Engineer: The target is a GCN5 family acetyltransferase from Micrococcaceae: MCPSEPTAPSSPAPLAGRVELLDVTEEILEKLLDVALTDAAADDVTPPLGASAGWNQERISWFRNYHRAAAAGLDGPAAEKSWAVSCGGRLAGSIRLKCTGTEPSGMPALETGLWLGRSFRGRGIGREALKLVSAVASAVGAAVLQAETTAGNTAAQALLRSAGAELAGDGVITPLTARITL

The starting design is a 66-residue minibinder: MRELTLEEVAIARAYLVFIHIPPGATEFELPAYLVDPAMDDGPGPYRARIRRDADGRWWLLDARRA

Computed backbone of the complex, before any changes:
Amino acid sequence: MCPSEPTAPSSPAPLAGRVELLDVTEEILEKLLDVALTDAAADDVTPPLGASAGWNQERISWFRNYHRAAAAGLDGPAAEKSWAVSCGGRLAGSIRLKCTGTEPSGMPALETGLWLGRSFRGRGIGREALKLVSAVASAVGAAVLQAETTAGNTAAQALLRSAGAELAGDGVITPLTARITL
Amino acid sequence: MRELTLEEVAIARAYLVFIHIPPGATEFELPAYLVDPAMDDGPGPYRARIRRDADGRWWLLDARRA
């Protein structure tokens, strides 16, 4: 069955511009945090931290520390790189590549993750961001790009399948994992 | 020499962010298959040189073996 939520405009209203992946500089970081605080659930953006389910100071501190550590890239302490996702000059969310190990071939094992503000979902922005990150992953020699999702997240499952991913697991006992052959 | 398509620019910029090119640079080197449609086998030995001009337009200058 198709997802229950419409994922595309009835005709292509322009995406309101080109999707671009921007470096998360200190200026971009603060603007991106503002998007997260106003247009995303904390659970979509950070791990569970602090006593509350929503945004709190521990999650805000984590967000800043995460992107600052990720600025150093795969060779840095986080072993990952993040971008801000921009569409039409507006920040829409963030996407990342994380090195999780080395395959027997010697090539990097890479995992991706993404969040978009609620206002930017269902417009093809995630698919375009994933396409760009997949090109980068391939350029550095990865043969496969991995992601995880849950059984209840049908929008993420649809996005991953549209990118050619093969999903495994049940998303209940074992995580739903996606593998995109590059 | 040709101008990059919008798609090629988006890919090139995402890649250049990933490899931490310093601000202010206007010429860059990257795997040729990212911006050369004749390359269809992934990141072979060829490297492309690209340039961002003063008007913000991006150009493929050449591609050569590394």

How does it sit on the target?

Analyst: All structures and outcomes here are computed, not measured. The binder lies mainly along its first helix. Its Ala10 and Ile11 rest against target Leu132, Ala14 meets target Leu21 and makes a backbone hydrogen bond to target Trp83, Tyr15 touches target Ala139, and Val17 covers target Asp23 and Trp83. Binder Phe18 fits a largely hydrophobic pocket formed by target Leu74, Lys81, Trp83, Leu97, Val136 and Val140.

Binder Glu7 and Arg13 form salt bridges with target Lys131 and Glu20, respectively. In the binder's loops, His20 hydrogen-bonds to the backbone of target Ala71, while Tyr33 and Leu34 lean on target Ala139. Tyr33 also hydrogen-bonds to that alanine's backbone and to target Ser138.

Engineer: Call the best design at each point the parent sequence. Should a candidate with binder edits Leu6 to Glu and Tyr15 to Gln bind worse than its parent?

Analyst: Yes, it is predicted to be far worse, with no reliable placement on the target. Leu6 only grazes target Arg18, whereas Tyr15 lies against target Ala139. Losing that aromatic surface may be the greater cost, but the pair doesn't separate the effects.

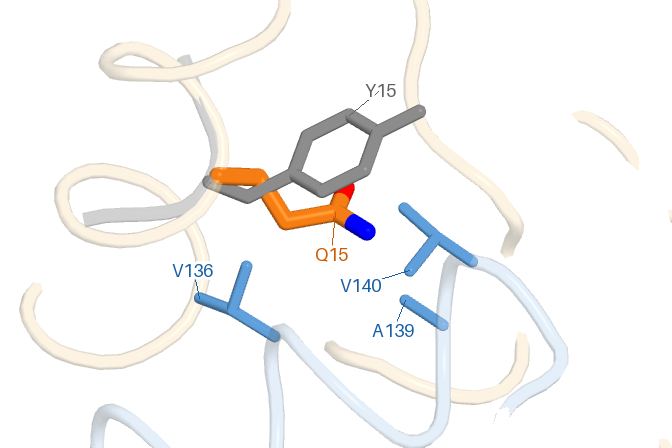
Binder Tyr15 to Gln, overlaid on the parent's pose, with the old side chain gray, the new one orange, and target Val136, Ala139 and Val140 blue. The close-ups each come from a single predicted structure, whose polar contacts are dashed; the discussion ignores those that don't recur across predictions.

Engineer: After Leu6 to Pro and Phe18 to Trp, does the binder attach better?

Analyst: No, it is expected to attach far less well, and its position is uncertain. Proline could disturb the helix, and tryptophan could crowd the pocket that holds Phe18.

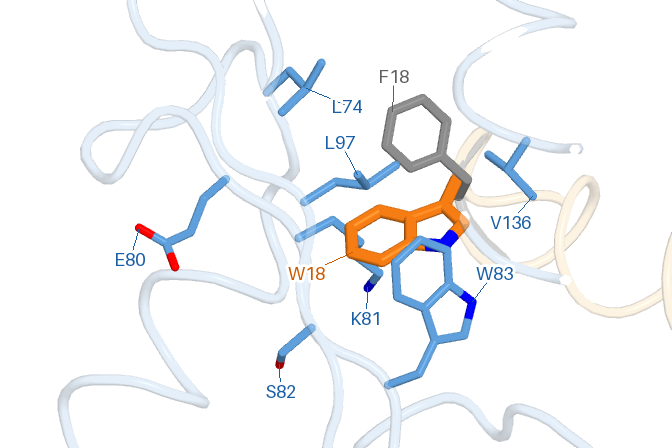
Binder Phe18 to Trp, overlaid on the parent's pose among target Leu74, Lys81, Trp83, Leu97 and Val136.

Engineer: Do His20 to Arg and Asp41 to Gln disrupt the association?

Analyst: No, predicted association improves greatly, and both edits enter the parent sequence. Arg20 keeps the hydrogen bond to the backbone of target Ala71, adds one to the backbone of target Ala72, and rests against Ala72. Binder Pro31 also gains contact with target Ala139. Arginine's reach and hydrogen-bond donors suit exposed backbone carbonyls. Since position 41 has no steady contact before or after, Arg20 is the likelier contributor, though it isn't isolated here.

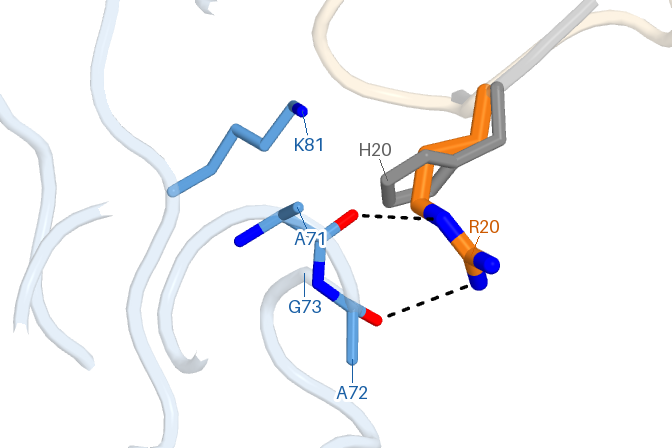
Binder His20 to Arg beside target Ala71, Ala72, Gly73 and Lys81.

Engineer: How does a candidate with Phe18 to Tyr and Arg20 to Leu fare against this parent?

Analyst: It fares far worse in the predictions, with no dependable binding arrangement. Tyrosine brings a hydroxyl to a mostly nonpolar pocket, and leucine's side chain cannot hydrogen-bond to target Ala71 or Ala72. Either could hurt.

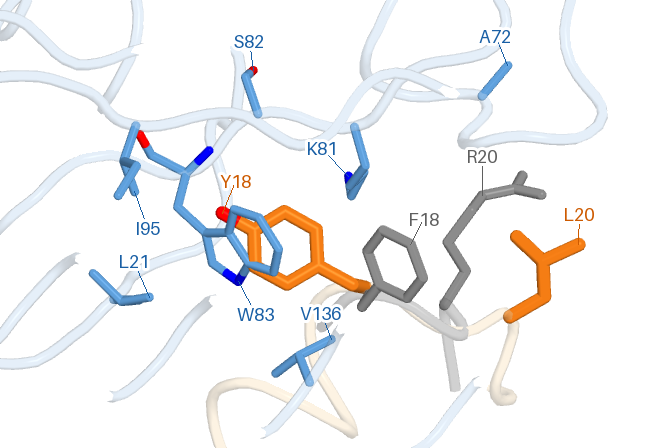
Binder Phe18 to Tyr and Arg20 to Leu, overlaid on the parent's pose near target Ala72, Lys81, Trp83 and Val136.

Engineer: Suppose Phe18 to Tyr is the only edit. Is that an upgrade?

Analyst: No, a large predicted downgrade. Tyr18 still meets target Leu74, Lys81, Val136 and Val140, but loses Trp83 and Leu97. Binder Tyr15 also loses target Val136, and Arg20 loses its hold on target Ala72. The hydroxyl may shift the ring enough to unsettle neighboring contacts.

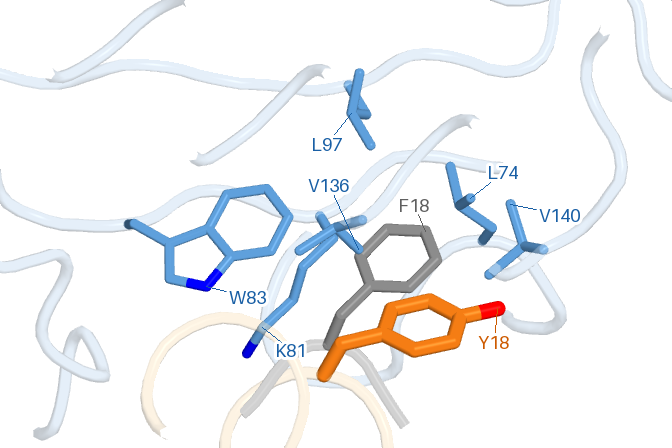
Binder Phe18 to Tyr among target Leu74, Lys81, Trp83, Leu97, Val136 and Val140.

Engineer: Should Phe18 to Trp on its own be avoided?

Analyst: Yes, predicted binding drops sharply, and the binder cannot be placed reliably. Tryptophan is aromatic too, but its fused rings are probably too bulky for the space phenylalanine fills.

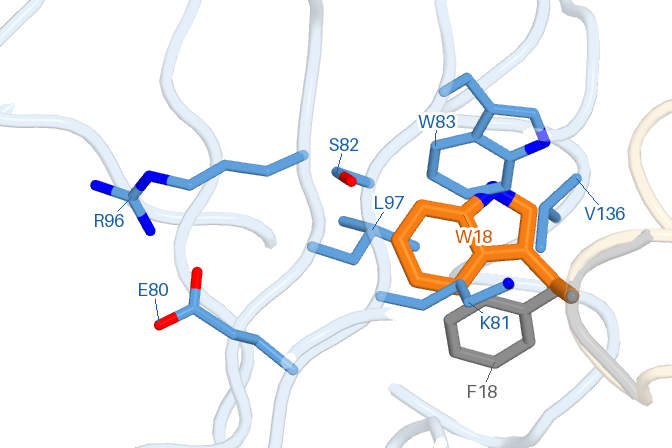
Binder Phe18 to Trp, overlaid on the parent's pose near target Lys81, Trp83, Leu97 and Val136.

Engineer: Should the Arg20 to Leu candidate bind worse than the parent sequence?

Analyst: Yes, it is computed to be far worse, with no clear docking position. This target loop offers backbone carbonyls at Ala71 and Ala72, so a purely hydrocarbon side chain presumably forfeits a polar anchor.

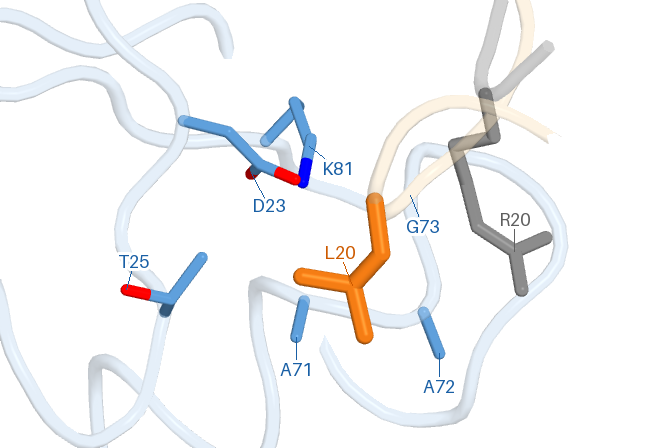
Binder Arg20 to Leu, overlaid on the parent's pose beside target Ala71, Ala72 and Gly73.

Engineer: Does the binder attach better after Phe18 to Met?

Analyst: No, modelled attachment is far poorer. Met18 keeps most pocket contacts but misses target Leu97, and binder Arg20 loses its hydrogen bond to target Ala72. Hydrophobicity alone seems insufficient: with tyrosine and tryptophan also disfavored, the pocket appears to prefer a plain phenyl ring.

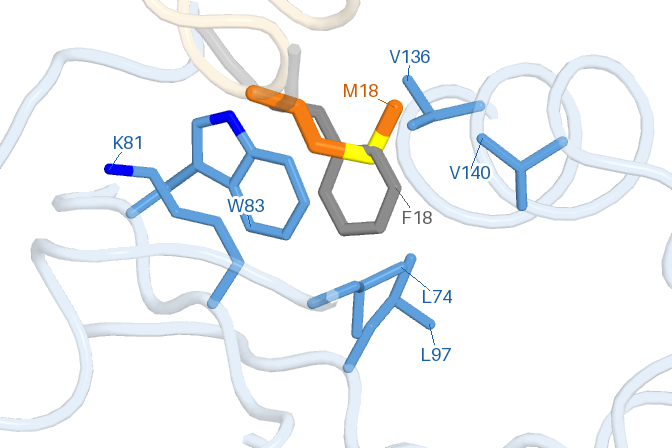
Binder Phe18 to Met among target Leu74, Lys81, Trp83, Leu97, Val136 and Val140.

Engineer: Do Ala10 to Ser and Leu34 to Ala disrupt the association?

Analyst: Yes, severe disruption is predicted, leaving no trustworthy arrangement. Serine puts a polar group where Ala10 meets target Leu132, and alanine lacks the reach of Leu34 toward target Ala135 and Ala139. Both plausibly weaken hydrophobic contact.

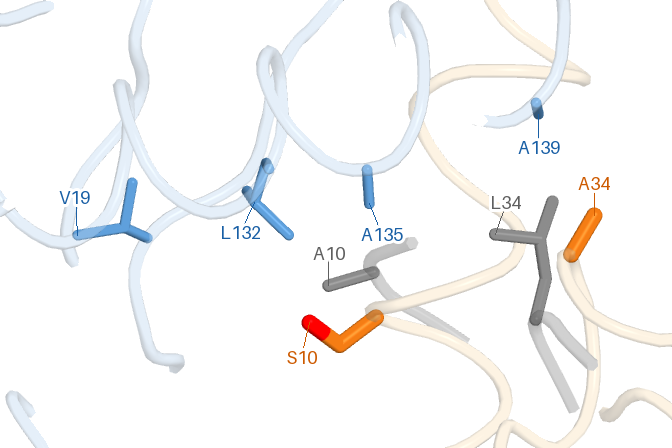
Binder Ala10 to Ser and Leu34 to Ala, overlaid on the parent's pose near target Val19, Leu132, Ala135 and Ala139.

Engineer: How does Asp40 to Pro fare?

Analyst: It is predicted to fare better and joins the parent sequence. Neither residue makes steady target contact, so direct contacts don't explain the gain. Elsewhere, binder Ile11 gains target Ala135, and binder Tyr33 and Gln41 settle against target Ser138, although Tyr33 loses its hydrogen bonds to Ser138 and Ala139. Proline may stiffen the loop in a useful shape.

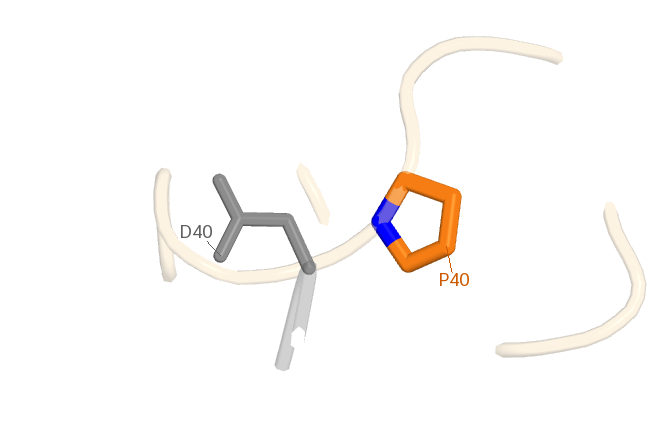
Binder Asp40 to Pro, with the old binder overlaid on the new pose and no target residue close enough to draw.

Engineer: Would swapping Val17 to Arg and Phe18 to Tyr be an upgrade?

Analyst: No, a steep computed downgrade, with the binder's placement unresolved. Tyr18 is already unfavorable alone. Arginine might pair with target Asp23, but might also spoil valine's compact fit against target Trp83; its own effect is unclear.

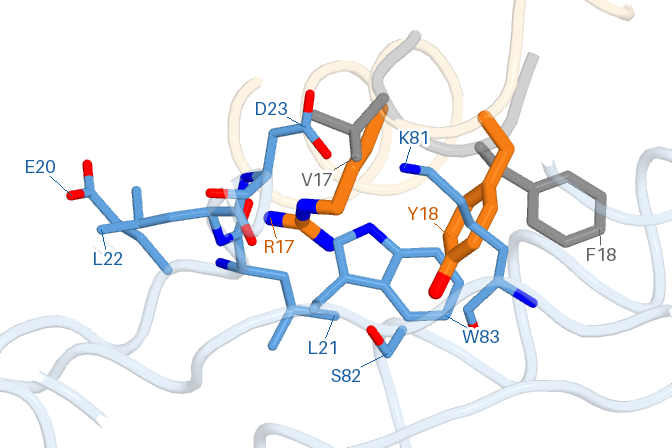
Binder Val17 to Arg and Phe18 to Tyr, overlaid on the parent's pose near target Leu21, Asp23, Lys81 and Trp83.

Engineer: Should Leu6 to Asp with Tyr15 to His be avoided?

Analyst: Yes, expected binding falls a long way, and no convincing complex emerges. In this parent, Leu6 lies against target Arg18, and Tyr15 against target Val136 and Ala139. The smaller, more polar histidine may cover that patch poorly, and aspartate is a weak helix former.

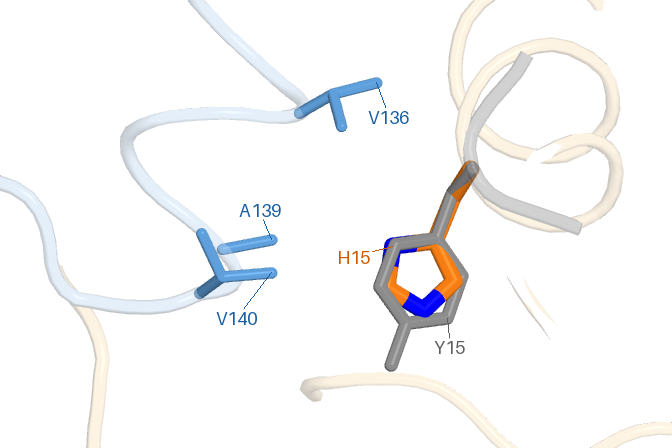
Binder Tyr15 to His, overlaid on the parent's pose beside target Val136, Ala139 and Val140.

Engineer: Should a candidate with Val17 to Asn and Pro43 to Val bind worse?

Analyst: Yes, far worse by prediction. Asn17 only brushes target Asp23, Lys81 and Trp83, and Val43 skims the target around Val140, where Pro43 sits snugly. Binder Ala14 loses its hydrogen bond to target Trp83, and Tyr15 loses target Val136. Binder Tyr33 trades its packing against target Ser138 for its earlier hydrogen bonds, which apparently cannot offset the looser fit.

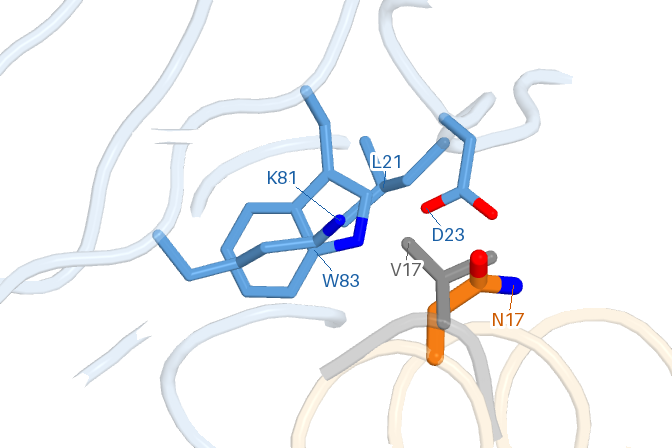
Binder Val17 to Asn beside target Leu21, Asp23, Lys81 and Trp83.

Engineer: After Ala10 to Phe, does the binder attach better?

Analyst: No, predicted attachment is far weaker, with no reliable docking. Alanine's methyl group already reaches target Leu132, so a phenyl ring probably pushes the helix away.

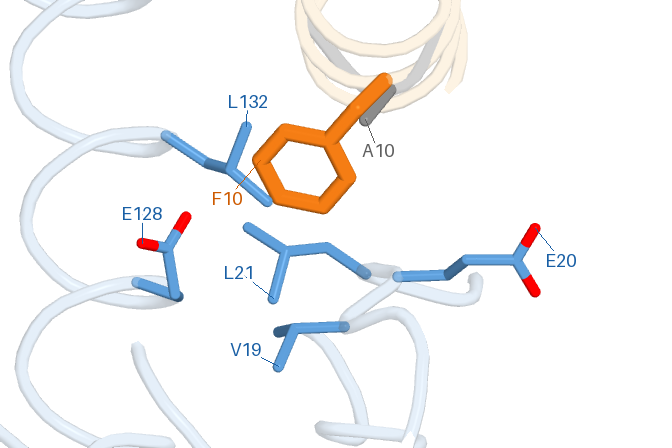
Binder Ala10 to Phe, overlaid on the parent's pose near target Val19, Leu21, Glu128 and Leu132.

Engineer: Does Leu6 to Gly disrupt the association?

Analyst: No, modelled association is about the same, and the parent sequence keeps leucine. Glycine hardly reaches target Arg18, suggesting that leucine's contact there adds little. That points toward the partner edits in the earlier Leu6 pairs, though a charge or proline here could carry its own cost.

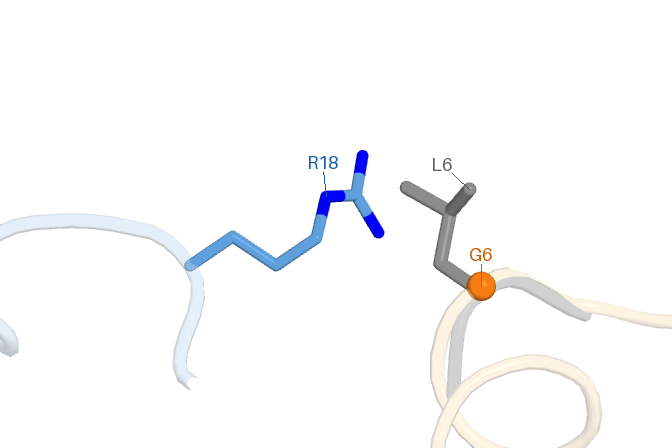
Binder Leu6 to Gly beside target Arg18.

Engineer: How do Val17 to Arg and Gly42 to Pro fare together?

Analyst: They are predicted to fare far worse, with the binder in a different pose. Position 17 leaves target Asp23 and Trp83 for backbone hydrogen bonds to target Arg96 and Lys98. Gly42's backbone hydrogen bond with target Ser138 is gone, and Pro42 meets target Gly50 and Ala51. Proline lacks glycine's flexibility and amide hydrogen, and arginine is much longer than valine, so either might dislodge the binder.

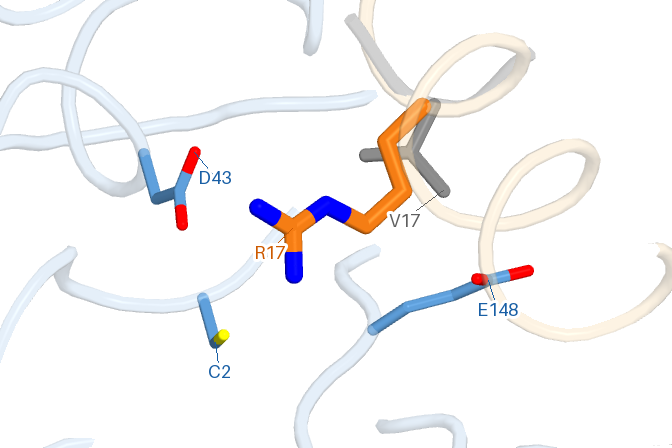
Binder Val17 to Arg, with the old binder overlaid on the new pose near target Cys2, Asp43 and Glu148.

Engineer: Suppose the edits are Leu6 to Lys and Ala14 to Gln. Is that an upgrade?

Analyst: No, a large predicted downgrade, without a dependable placement. Ala14 sits close to target Leu21 and Trp83, probably leaving no room for glutamine. Lysine could also repel target Arg18.

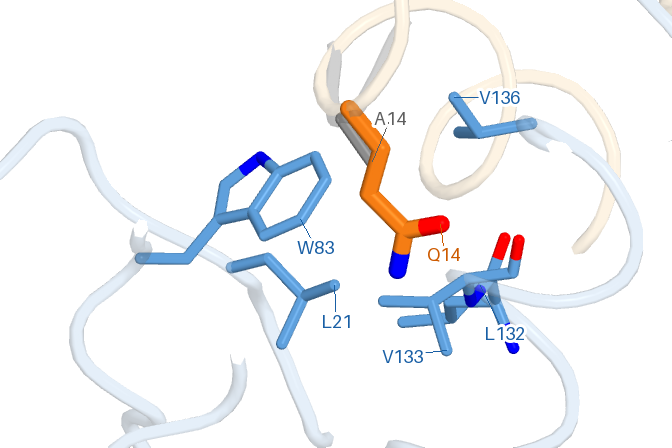
Binder Ala14 to Gln, overlaid on the parent's pose among target Leu21, Trp83, Leu132, Val133 and Val136.

Engineer: Which design is best overall?

Analyst: The one carrying His20 to Arg, Asp40 to Pro and Asp41 to Gln, predicted to bind far better than the start, with a confidently modelled interface: MRELTLEEVAIARAYLVFIRIPPGATEFELPAYLVDPAMPQGPGPYRARIRRDADGRWWLLDARRA

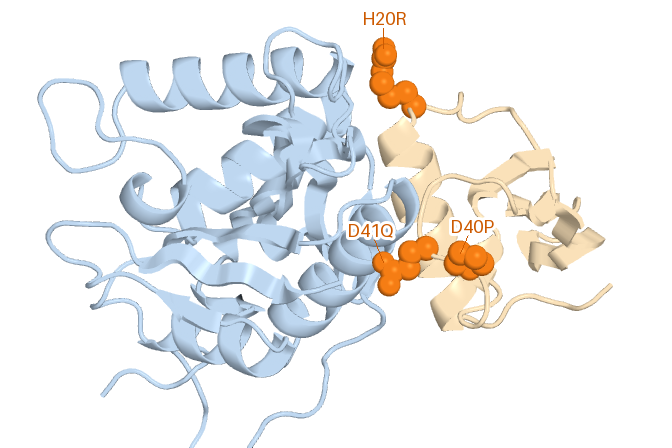
The whole final complex, with the target pale blue, the binder pale orange, and side chains that differ from the start as orange spheres.

Engineer: What does this target want from a binder?

Analyst: The predictions most clearly favor phenylalanine at binder position 18 for the hydrophobic pocket, arginine at 20 for the backbone of target Ala71 and Ala72, and a small side chain at 10. Paired edits suggest, less firmly, keeping binder Ala14 small and preserving the nonpolar contacts of Tyr15, Val17, Leu34 and Pro43, along with Gly42's backbone bond to target Ser138. Binder Pro40 is favored, perhaps for loop shape. The salt bridges from binder Glu7 and Arg13 persist but are untested, while Leu6's side chain seems dispensable.

The predictions argue against tyrosine, tryptophan or methionine at 18, leucine at 20, and added bulk where the helix lies closest to the target.